Scientist: The site on our target, bacterial RNA polymerase subunit sigma-70, is a mostly helical surface where aromatic and aliphatic side chains lie among charged ones, many of them acidic. How does a binder cover the greasy part while accommodating the charges? We start from a helical minibinder of 63 residues.

Target: MASGEENLVYEILSGDADAYGLLVKRYQKPIFNLMLRMTSSEQDAVDLTQETFVKAYEKLEKFNPAAPFFPWLYTMGLNLARDFLRRANRSPIDSYESENSFSVEPDQDDRLAEQVDIQQVHEGLQLMPVDYREALLLRFHEGLSINEVAQALGLSPSGAKMRIHRGLSKLRQMLGQQ

Starting binder: DDEHIRFLIVFVQYVIRRIAGDDSPRARRIRRDLARMTERLLAATEDPELQAMARDAIRRLRQ

In silico complex, binder last:
């Protein structure tokens, strides 16, 4: 049975642009928050959010309607933000550069997930490399599965799991978890 | 609500610029679909600024 979101994609492709407005309403806020985290500029975040939805609309014919829409949209938005910052000579903390300095041994996964309210630890998240920060937010704030997080960030499922696990361990260390 | 309507009208303005000068069947289909949506947005708001923006967008989409 097709999901309600899959049906919206089919409706948009058949010419019903109002159905796209529903996807915009659902995902505008998480995309805007991503852009605000990436740019620290409300105006740039507004513009990049608009450009993300425009690009997604242009590319929708190539999207697999059976796949989850938000991970696909998020990848597109993240790439647009990175391209914007690169052209402006503003580099965010990338996971590749920070992985060499972000040395925390993984702990047991289950206990960490129960102990952290991501909503209340924003300062610690701002200090993390992008892939680690976004993996935590996608997993625990947006409720994506490990595979969906992997898709959104362009990682393998094991790479996404590692970022989540190391991110939680680092966040616990920053908060003085006893 | 008018915040959402504003976002969608601006979205339409971005698409208009993106496909300016594109006369392909795909671009014509996009203009038609977005014009219909923007007409509904026009009808859904009482804000004169949003109404003016929507009317201008519809005019550009229908040329």
């Amino acid at each position: 049975m097709a999901s309600g979101e899959e049906n919206l994609v089919y409706e948009i492709l058949s010419g019903d642009a109002d159905a796209y407005g529903l996807l915009v309403k659902r995902y505008q806020k998480p995309i805007f928050n991503l852009m605000l985290r990436m740019t620290s500029s409300e105006q740039d975040a507004v513009d990049l959010t608009q450009e993300t939805f425009v690009k997604a609309y242009e590319k929708l014919e190539k999207f697999n309607p059976a796949a989850p829409f938000f991970p696909w949209l998020y990848t597109m938005g993240l790439n647009l933000a990175r391209d914007f910052l690169r052209r402006a000579n503003r580099s965010p903390i990338d996971s590749y550069e920070s992985e060499n300095s972000f040395s925390v041994e993984p702990d047991q996964d289950d206990r960490l997930a129960e102990q952290v309210d991501i909503q209340q630890v924003h300062e610690g998240l701002q200090l993390m490399p992008v892939d680690y920060r976004e993996a935590l937010l996608l997993r625990f704030h947006e409720g994506l599965s490990i595979n969906e997080v992997a898709q959104a960030l362009g990682l393998s499922p094991s790479g996404a799991k590692m970022r989540i696990h190391r991110g939680l361990s680092k966040l616990r260390q920053m908060l003085g978890q006893q | 609500d008018d915040e959402h309507i504003r976002f969608l009208i601006v979205f339409v303005q971005y698409v208009i610029r993106r496909i300016a000068g594109d006369d392909s069947p795909r671009a014509r289909r996009i203009r038609r679909d977005l014009a219909r949506m923007t007409e509904r947005l026009l009808a859904a708001t009482e804000d004169p600024e949003l109404q003016a923006m929507a009317r201008d967008a519809i005019r550009r989409l229908r040329q």

Colleague: All the structures and binding outcomes here are computed predictions, not measurements. Initially, binder helix 1 lays Phe7 and Phe11 across a target patch that includes Val24, Phe53 and Val54. Helix 2 runs past the target's Glu61, Tyr57, Gly15 and Asp18.

Scientist: What should Arg18His do to target engagement?

Colleague: Engagement is predicted to be far weaker. Arg18, on binder helix 1, forms a salt bridge with the target's Glu58. Histidine is shorter and mostly neutral, and the binder adopts a different pose, with His18 against the target's His141. The bridge may help set the binder's orientation, so arginine stays.

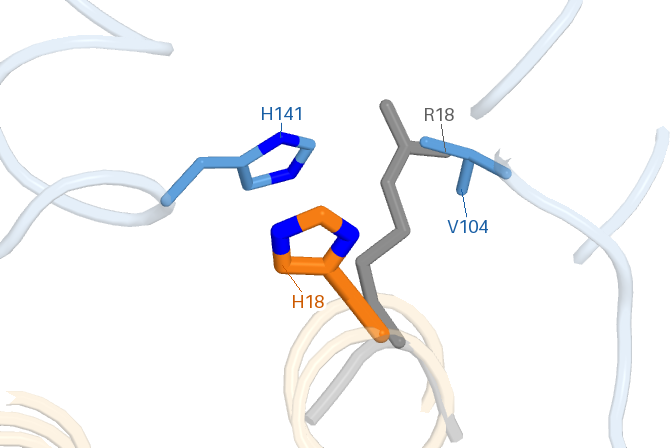
Arg18His near target Val104 and His141, with the old binder laid onto the new pose, the old side chain gray, the new one orange and target residues blue. Here and below, any dashes link polar atoms that lie close in one sampled model; the text follows the consensus of the predictions, so the two can differ.

Scientist: Does Asp33Asn strengthen or weaken the complex?

Colleague: It strengthens the modelled complex, making this the best design so far. Both side chains rest against the target's loop residue Gly15 from binder helix 2. That unchanged contact does not explain the gain, though shedding a negative charge near an acidic surface may help in this sequence.

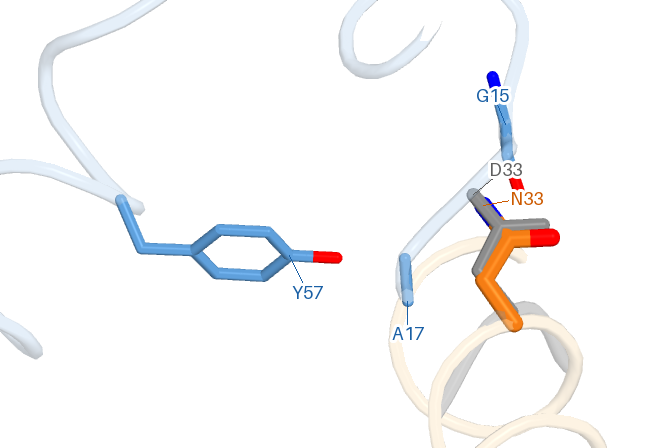
Asp33Asn with target Gly15, Ala17 and Tyr57.

Scientist: Does His4Phe tend to improve or spoil binding?

Colleague: It spoils predicted binding badly. On binder helix 1, phenylalanine touches the target's Val24 and Lys25 as histidine does, but the binder's Leu8 loses contact with target Gly21. Perhaps the larger, nonpolar ring changes how this end of the helix sits.

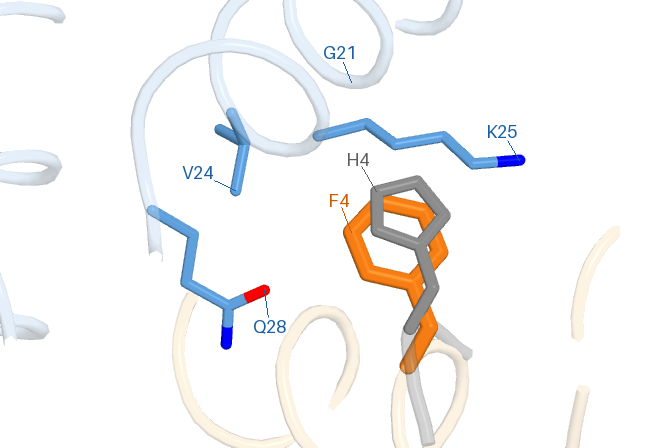
His4Phe with target Gly21, Val24, Lys25 and Gln28.

Scientist: With Ile30Thr, is the binder any worse than the best design so far?

Colleague: Yes, it is expected to bind far worse. Ile30, on binder helix 2, lies against the target's Tyr57, and the variant has no reliable placement. Threonine is smaller and more polar, so it may cover the ring too poorly for this particular design.

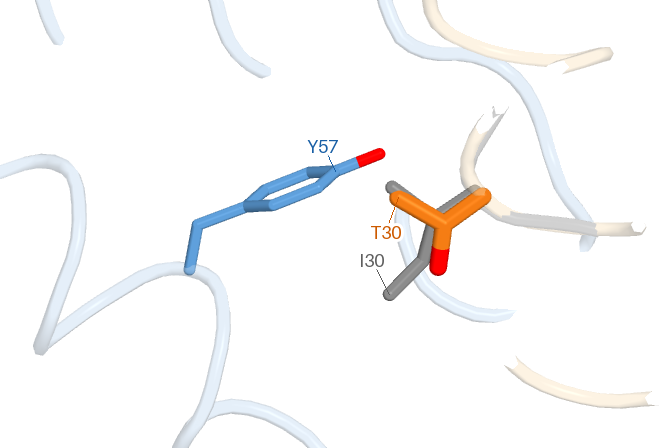
Ile30Thr beside target Tyr57, with the variant laid onto the earlier design's pose.

Scientist: Does Leu34Ala push affinity up or down?

Colleague: Predicted affinity goes sharply down. Leu34, one turn along binder helix 2, also meets the target's Tyr57. With alanine, no convincing bound arrangement emerges, plausibly because a methyl group cannot fill the space leucine occupies.

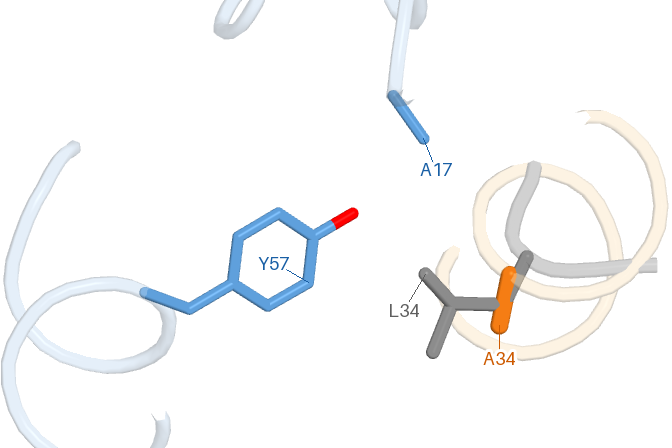
Leu34Ala near target Ala17 and Tyr57, with the variant laid onto the earlier design's pose.

Scientist: Any binding benefit from Val15Leu?

Colleague: None, it is a large predicted liability. Val15, on binder helix 1, touches the target's Val54, and with leucine the docking becomes uncertain. Both are hydrophobic, so I suspect the extra length and different branching fit poorly.

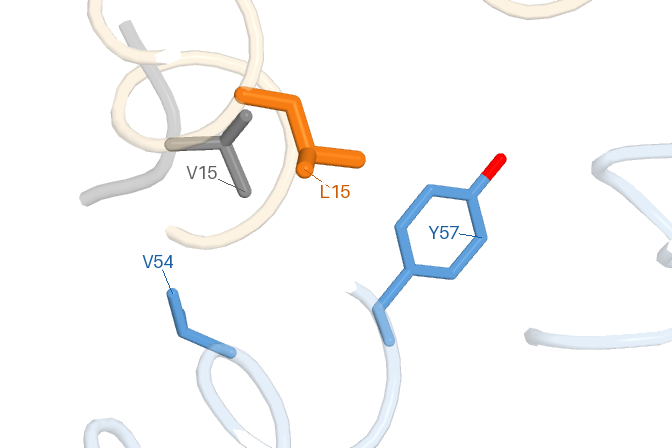
Val15Leu with target Val54 and Tyr57.

Scientist: What consequence do you expect for engagement from Arg18Lys?

Colleague: Probably much weaker engagement. The binder's Arg18 lies against target Glu58 and pairs with its charge, whereas the lysine variant cannot be placed with confidence. Positive charge alone seems insufficient. Arginine's reach and its broad, hydrogen-bonding guanidinium group may both matter.

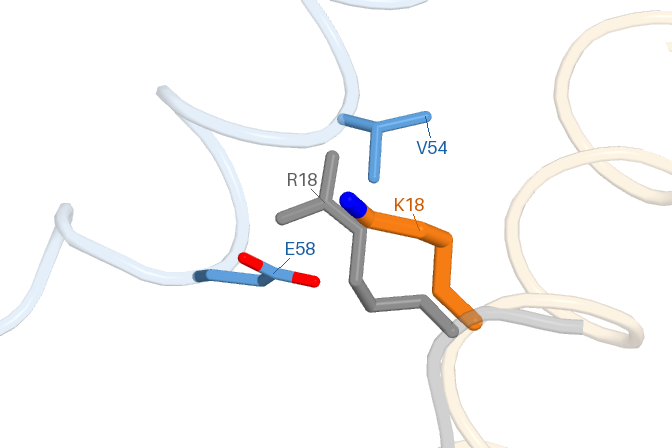
Arg18Lys with target Val54 and Glu58.

Scientist: Do Tyr14Arg, Arg26Tyr and Met53Arg together strengthen or weaken the complex?

Colleague: They strengthen it in the prediction, and all three join Asn33 in the best design so far. On binder helix 1, Tyr14 hydrogen bonds to target Asp47 and touches Gln50, Glu51 and Val54. Arg14 forms salt bridges with both acids while still touching the other two residues. The binder's Arg18 also gains contact with target Val54.

On binder helix 2, Arg26 has a salt bridge to target Glu61 and a hydrogen bond to the Glu58 backbone, while Tyr26 simply rests against Glu61. Binder position 53, on helix 3, makes no lasting target contact either way. The new bridges are an appealing explanation, but no substitution can be credited alone.

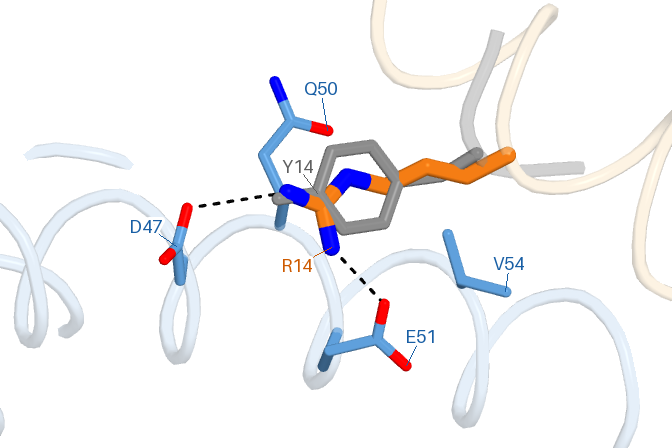
Tyr14Arg with target Asp47, Gln50, Glu51 and Val54.

Scientist: Is Asn33Leu likely to improve or spoil binding?

Colleague: It is predicted to spoil it severely. The binder's Asn33 sits against target Gly15, and with leucine there is no dependable pose. Glycine leaves polar backbone accessible, which may suit a polar neighbour better than a branched hydrocarbon.

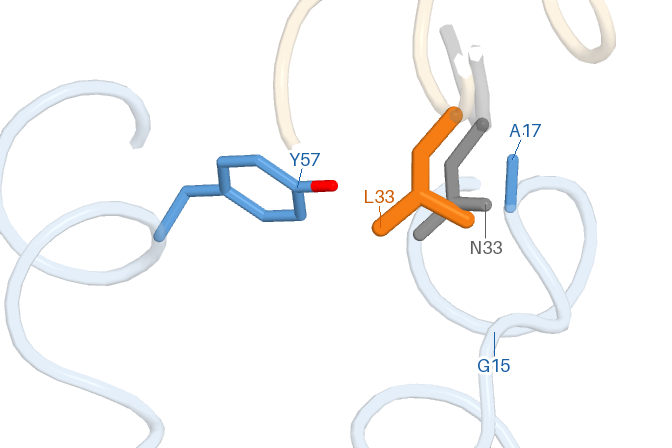
Asn33Leu with target Gly15, Ala17 and Tyr57.

Scientist: If Ile30Thr is made in the present best design, is the binder any worse?

Colleague: No, it is predicted to bind better, and becomes the best design so far. The binder's Thr30 keeps isoleucine's contact with target Tyr57, which does not explain the gain. This same substitution is very harmful in the predictions before the changes at binder positions 14, 26 and 53, so its effect depends on the surrounding sequence. Perhaps those changes anchor the binder enough to accept a smaller, more polar residue.

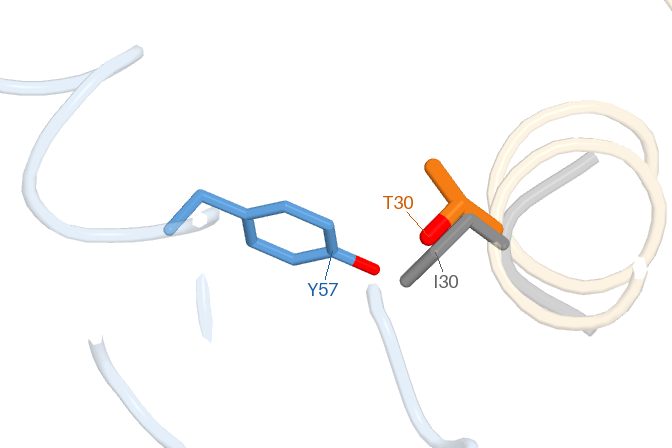
Ile30Thr beside target Tyr57.

Scientist: Which way does Asn33Asp move affinity?

Colleague: Neither way appreciably, by the computation, so Asn33 stays. Both binder residues touch target Gly15. Asparagine's earlier advantage is no longer evident, suggesting that it too depends on the rest of the design.

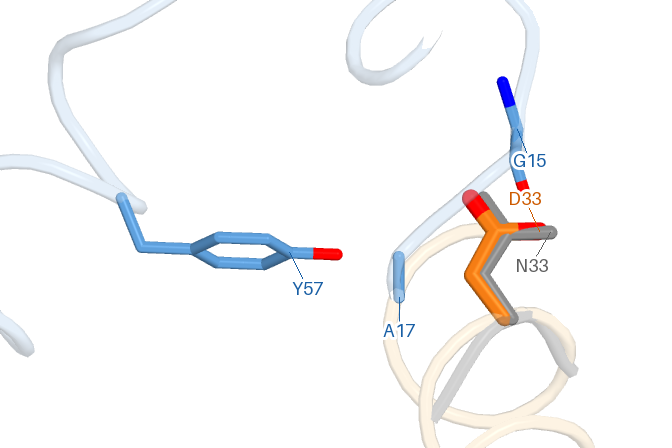
Asn33Asp with target Gly15, Ala17 and Tyr57.

Scientist: Any benefit from combining Phe7Asn, Leu8Ser and Leu34Trp?

Colleague: None, predicted binding is far worse. On binder helix 1, Phe7 contacts target Val24, Gln28, Thr49, Gln50 and Phe53, and Leu8 covers target Gly21 and Val24. The binder's Leu34 by now only grazes target Ala17 and Tyr57. The variant finds no clear seat, which could reflect lost hydrophobic surface, crowding by tryptophan, or both.

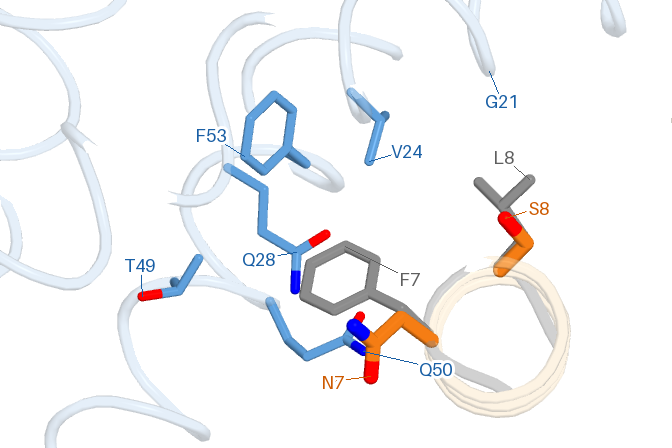
Phe7Asn and Leu8Ser near target Gly21, Val24, Gln28, Thr49, Gln50 and Phe53, with the variant laid onto the earlier design's pose.

Scientist: What do you predict for engagement with Phe7Thr alone?

Colleague: Probably far weaker engagement. Besides its broad packing, the binder's Phe7 has a backbone hydrogen bond with target Gln50. Threonine retains the backbone groups, yet the variant's placement is unreliable. That points to the large ring as the important feature, presumably filling the space by target Val24 and Phe53.

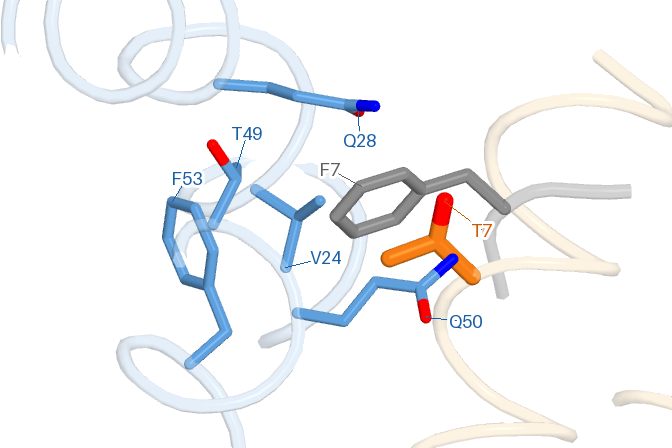
Phe7Thr with target Val24, Gln28, Thr49, Gln50 and Phe53.

Scientist: Does Asn33His make the complex stronger or weaker?

Colleague: Neither, in the model, and Asn33 is kept. Histidine preserves the contact with target Gly15. This binder position now accepts asparagine, aspartate or histidine but not leucine, so polarity seems to matter more than size.

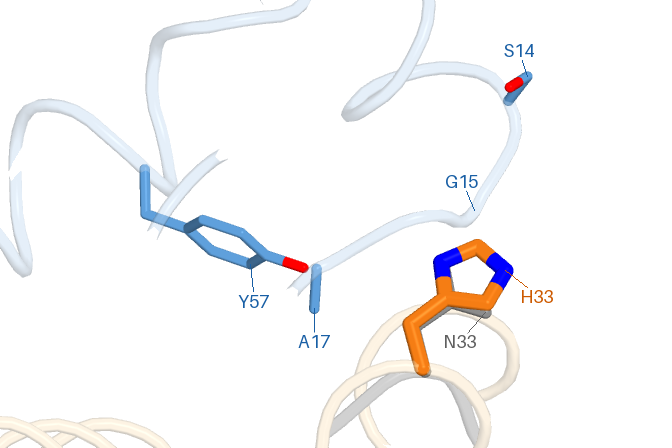
Asn33His with target Ser14, Gly15, Ala17 and Tyr57.

Scientist: Do Phe11Asn, Tyr26Phe and Met37Phe tend to improve or spoil binding?

Colleague: Together they greatly spoil predicted binding. Phe11, on binder helix 1, nestles among target Tyr20, Phe53, Val54 and Tyr57, with a backbone hydrogen bond to Gln50. On binder helix 2, Tyr26 now leans on target Glu58, and Met37 on target Ala17 and Asp18. The variant yields no trustworthy pose. Removing a ring from that aromatic cluster looks costly, but the other substitutions may contribute.

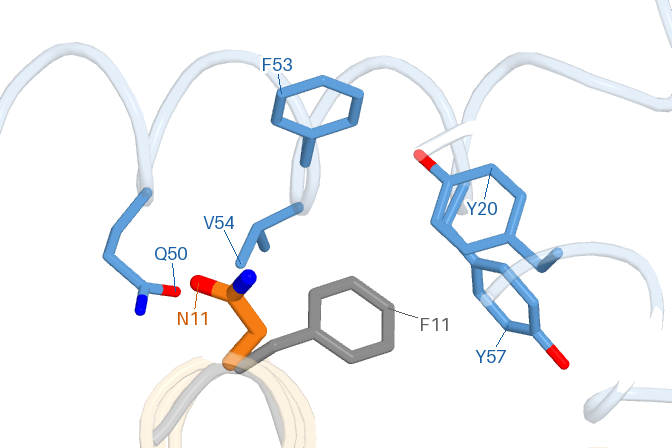
Phe11Asn near target Tyr20, Gln50, Phe53, Val54 and Tyr57, with the variant laid onto the earlier design's pose.

Scientist: With Tyr26Arg, Asn33Asp and Arg36Pro, is the binder any worse than the best design so far?

Colleague: No, it is expected to bind about the same, and none is carried forward. All three lie on binder helix 2. Arg26 trades tyrosine's packing against target Glu58 for a hydrogen bond to that residue's backbone and a salt bridge with target Glu61. Asp33 still meets target Gly15, which the binder's Arg36 only brushes, while Pro36 has no persistent target contact. The binder's Arg18 also loses touch with target Val54. Proline usually strains a helix, so gains and losses may be cancelling.

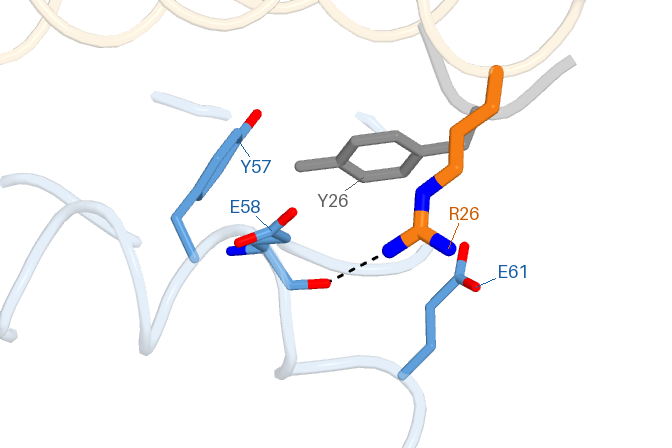
Tyr26Arg with target Tyr57, Glu58 and Glu61.

Scientist: Would Arg18Leu send affinity up or down?

Colleague: Far down, according to the prediction. The binder's Arg18 now bridges target Glu51 and Glu58 while touching Val54, and the leucine variant has no well-defined docking. Leucine could offer hydrophobic contact but cannot pair with either acid. As with histidine and lysine, the likely shortfall is the missing guanidinium on a long side chain.

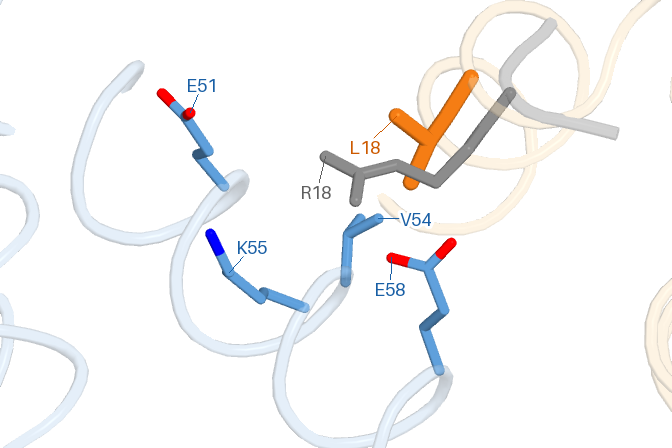
Arg18Leu with target Glu51, Val54, Lys55 and Glu58.

Scientist: Which design is best overall?

Colleague: The one carrying Tyr14Arg, Arg26Tyr, Ile30Thr, Asp33Asn and Met53Arg. Its predicted binding is far better than that of the starting binder, and its interface is modelled with confidence.

Final binder: DDEHIRFLIVFVQRVIRRIAGDDSPYARRTRRNLARMTERLLAATEDPELQARARDAIRRLRQ

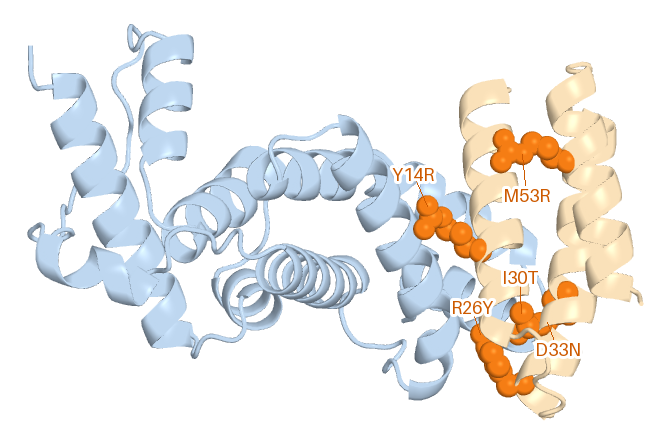
The whole final complex, with the target pale blue, the binder pale orange and side chains that differ from the start as orange spheres.

Scientist: So what does this target want from a binder?

Colleague: The predictions favor a hydrophobic centre on binder helix 1: a large ring at Phe7, a compact Val15, and probably Phe11 and Leu8, though those two are changed only in combinations. His4 is preferred to phenylalanine near the start of that helix. Beside the centre, they favor arginines facing the target's Asp47, Glu51 and Glu58. The case is strongest for the binder's Arg18, while Arg14 arrives as part of a group.

On binder helix 2, they favor a polar residue at 33 and, once positions 14, 26 and 53 have changed, threonine at 30 against target Tyr57. Position 26 appears to accept tyrosine or arginine. The binder's Arg29 and Arg40 pair with target Glu61 and Asp18 respectively, though neither is varied. The predictions argue against replacing the binder's Arg18, swapping its central rings for small polar residues, putting leucine at 15 or 33, or trimming Leu34 to alanine. They also favor reconsidering a rejected substitution once the sequence around it has changed.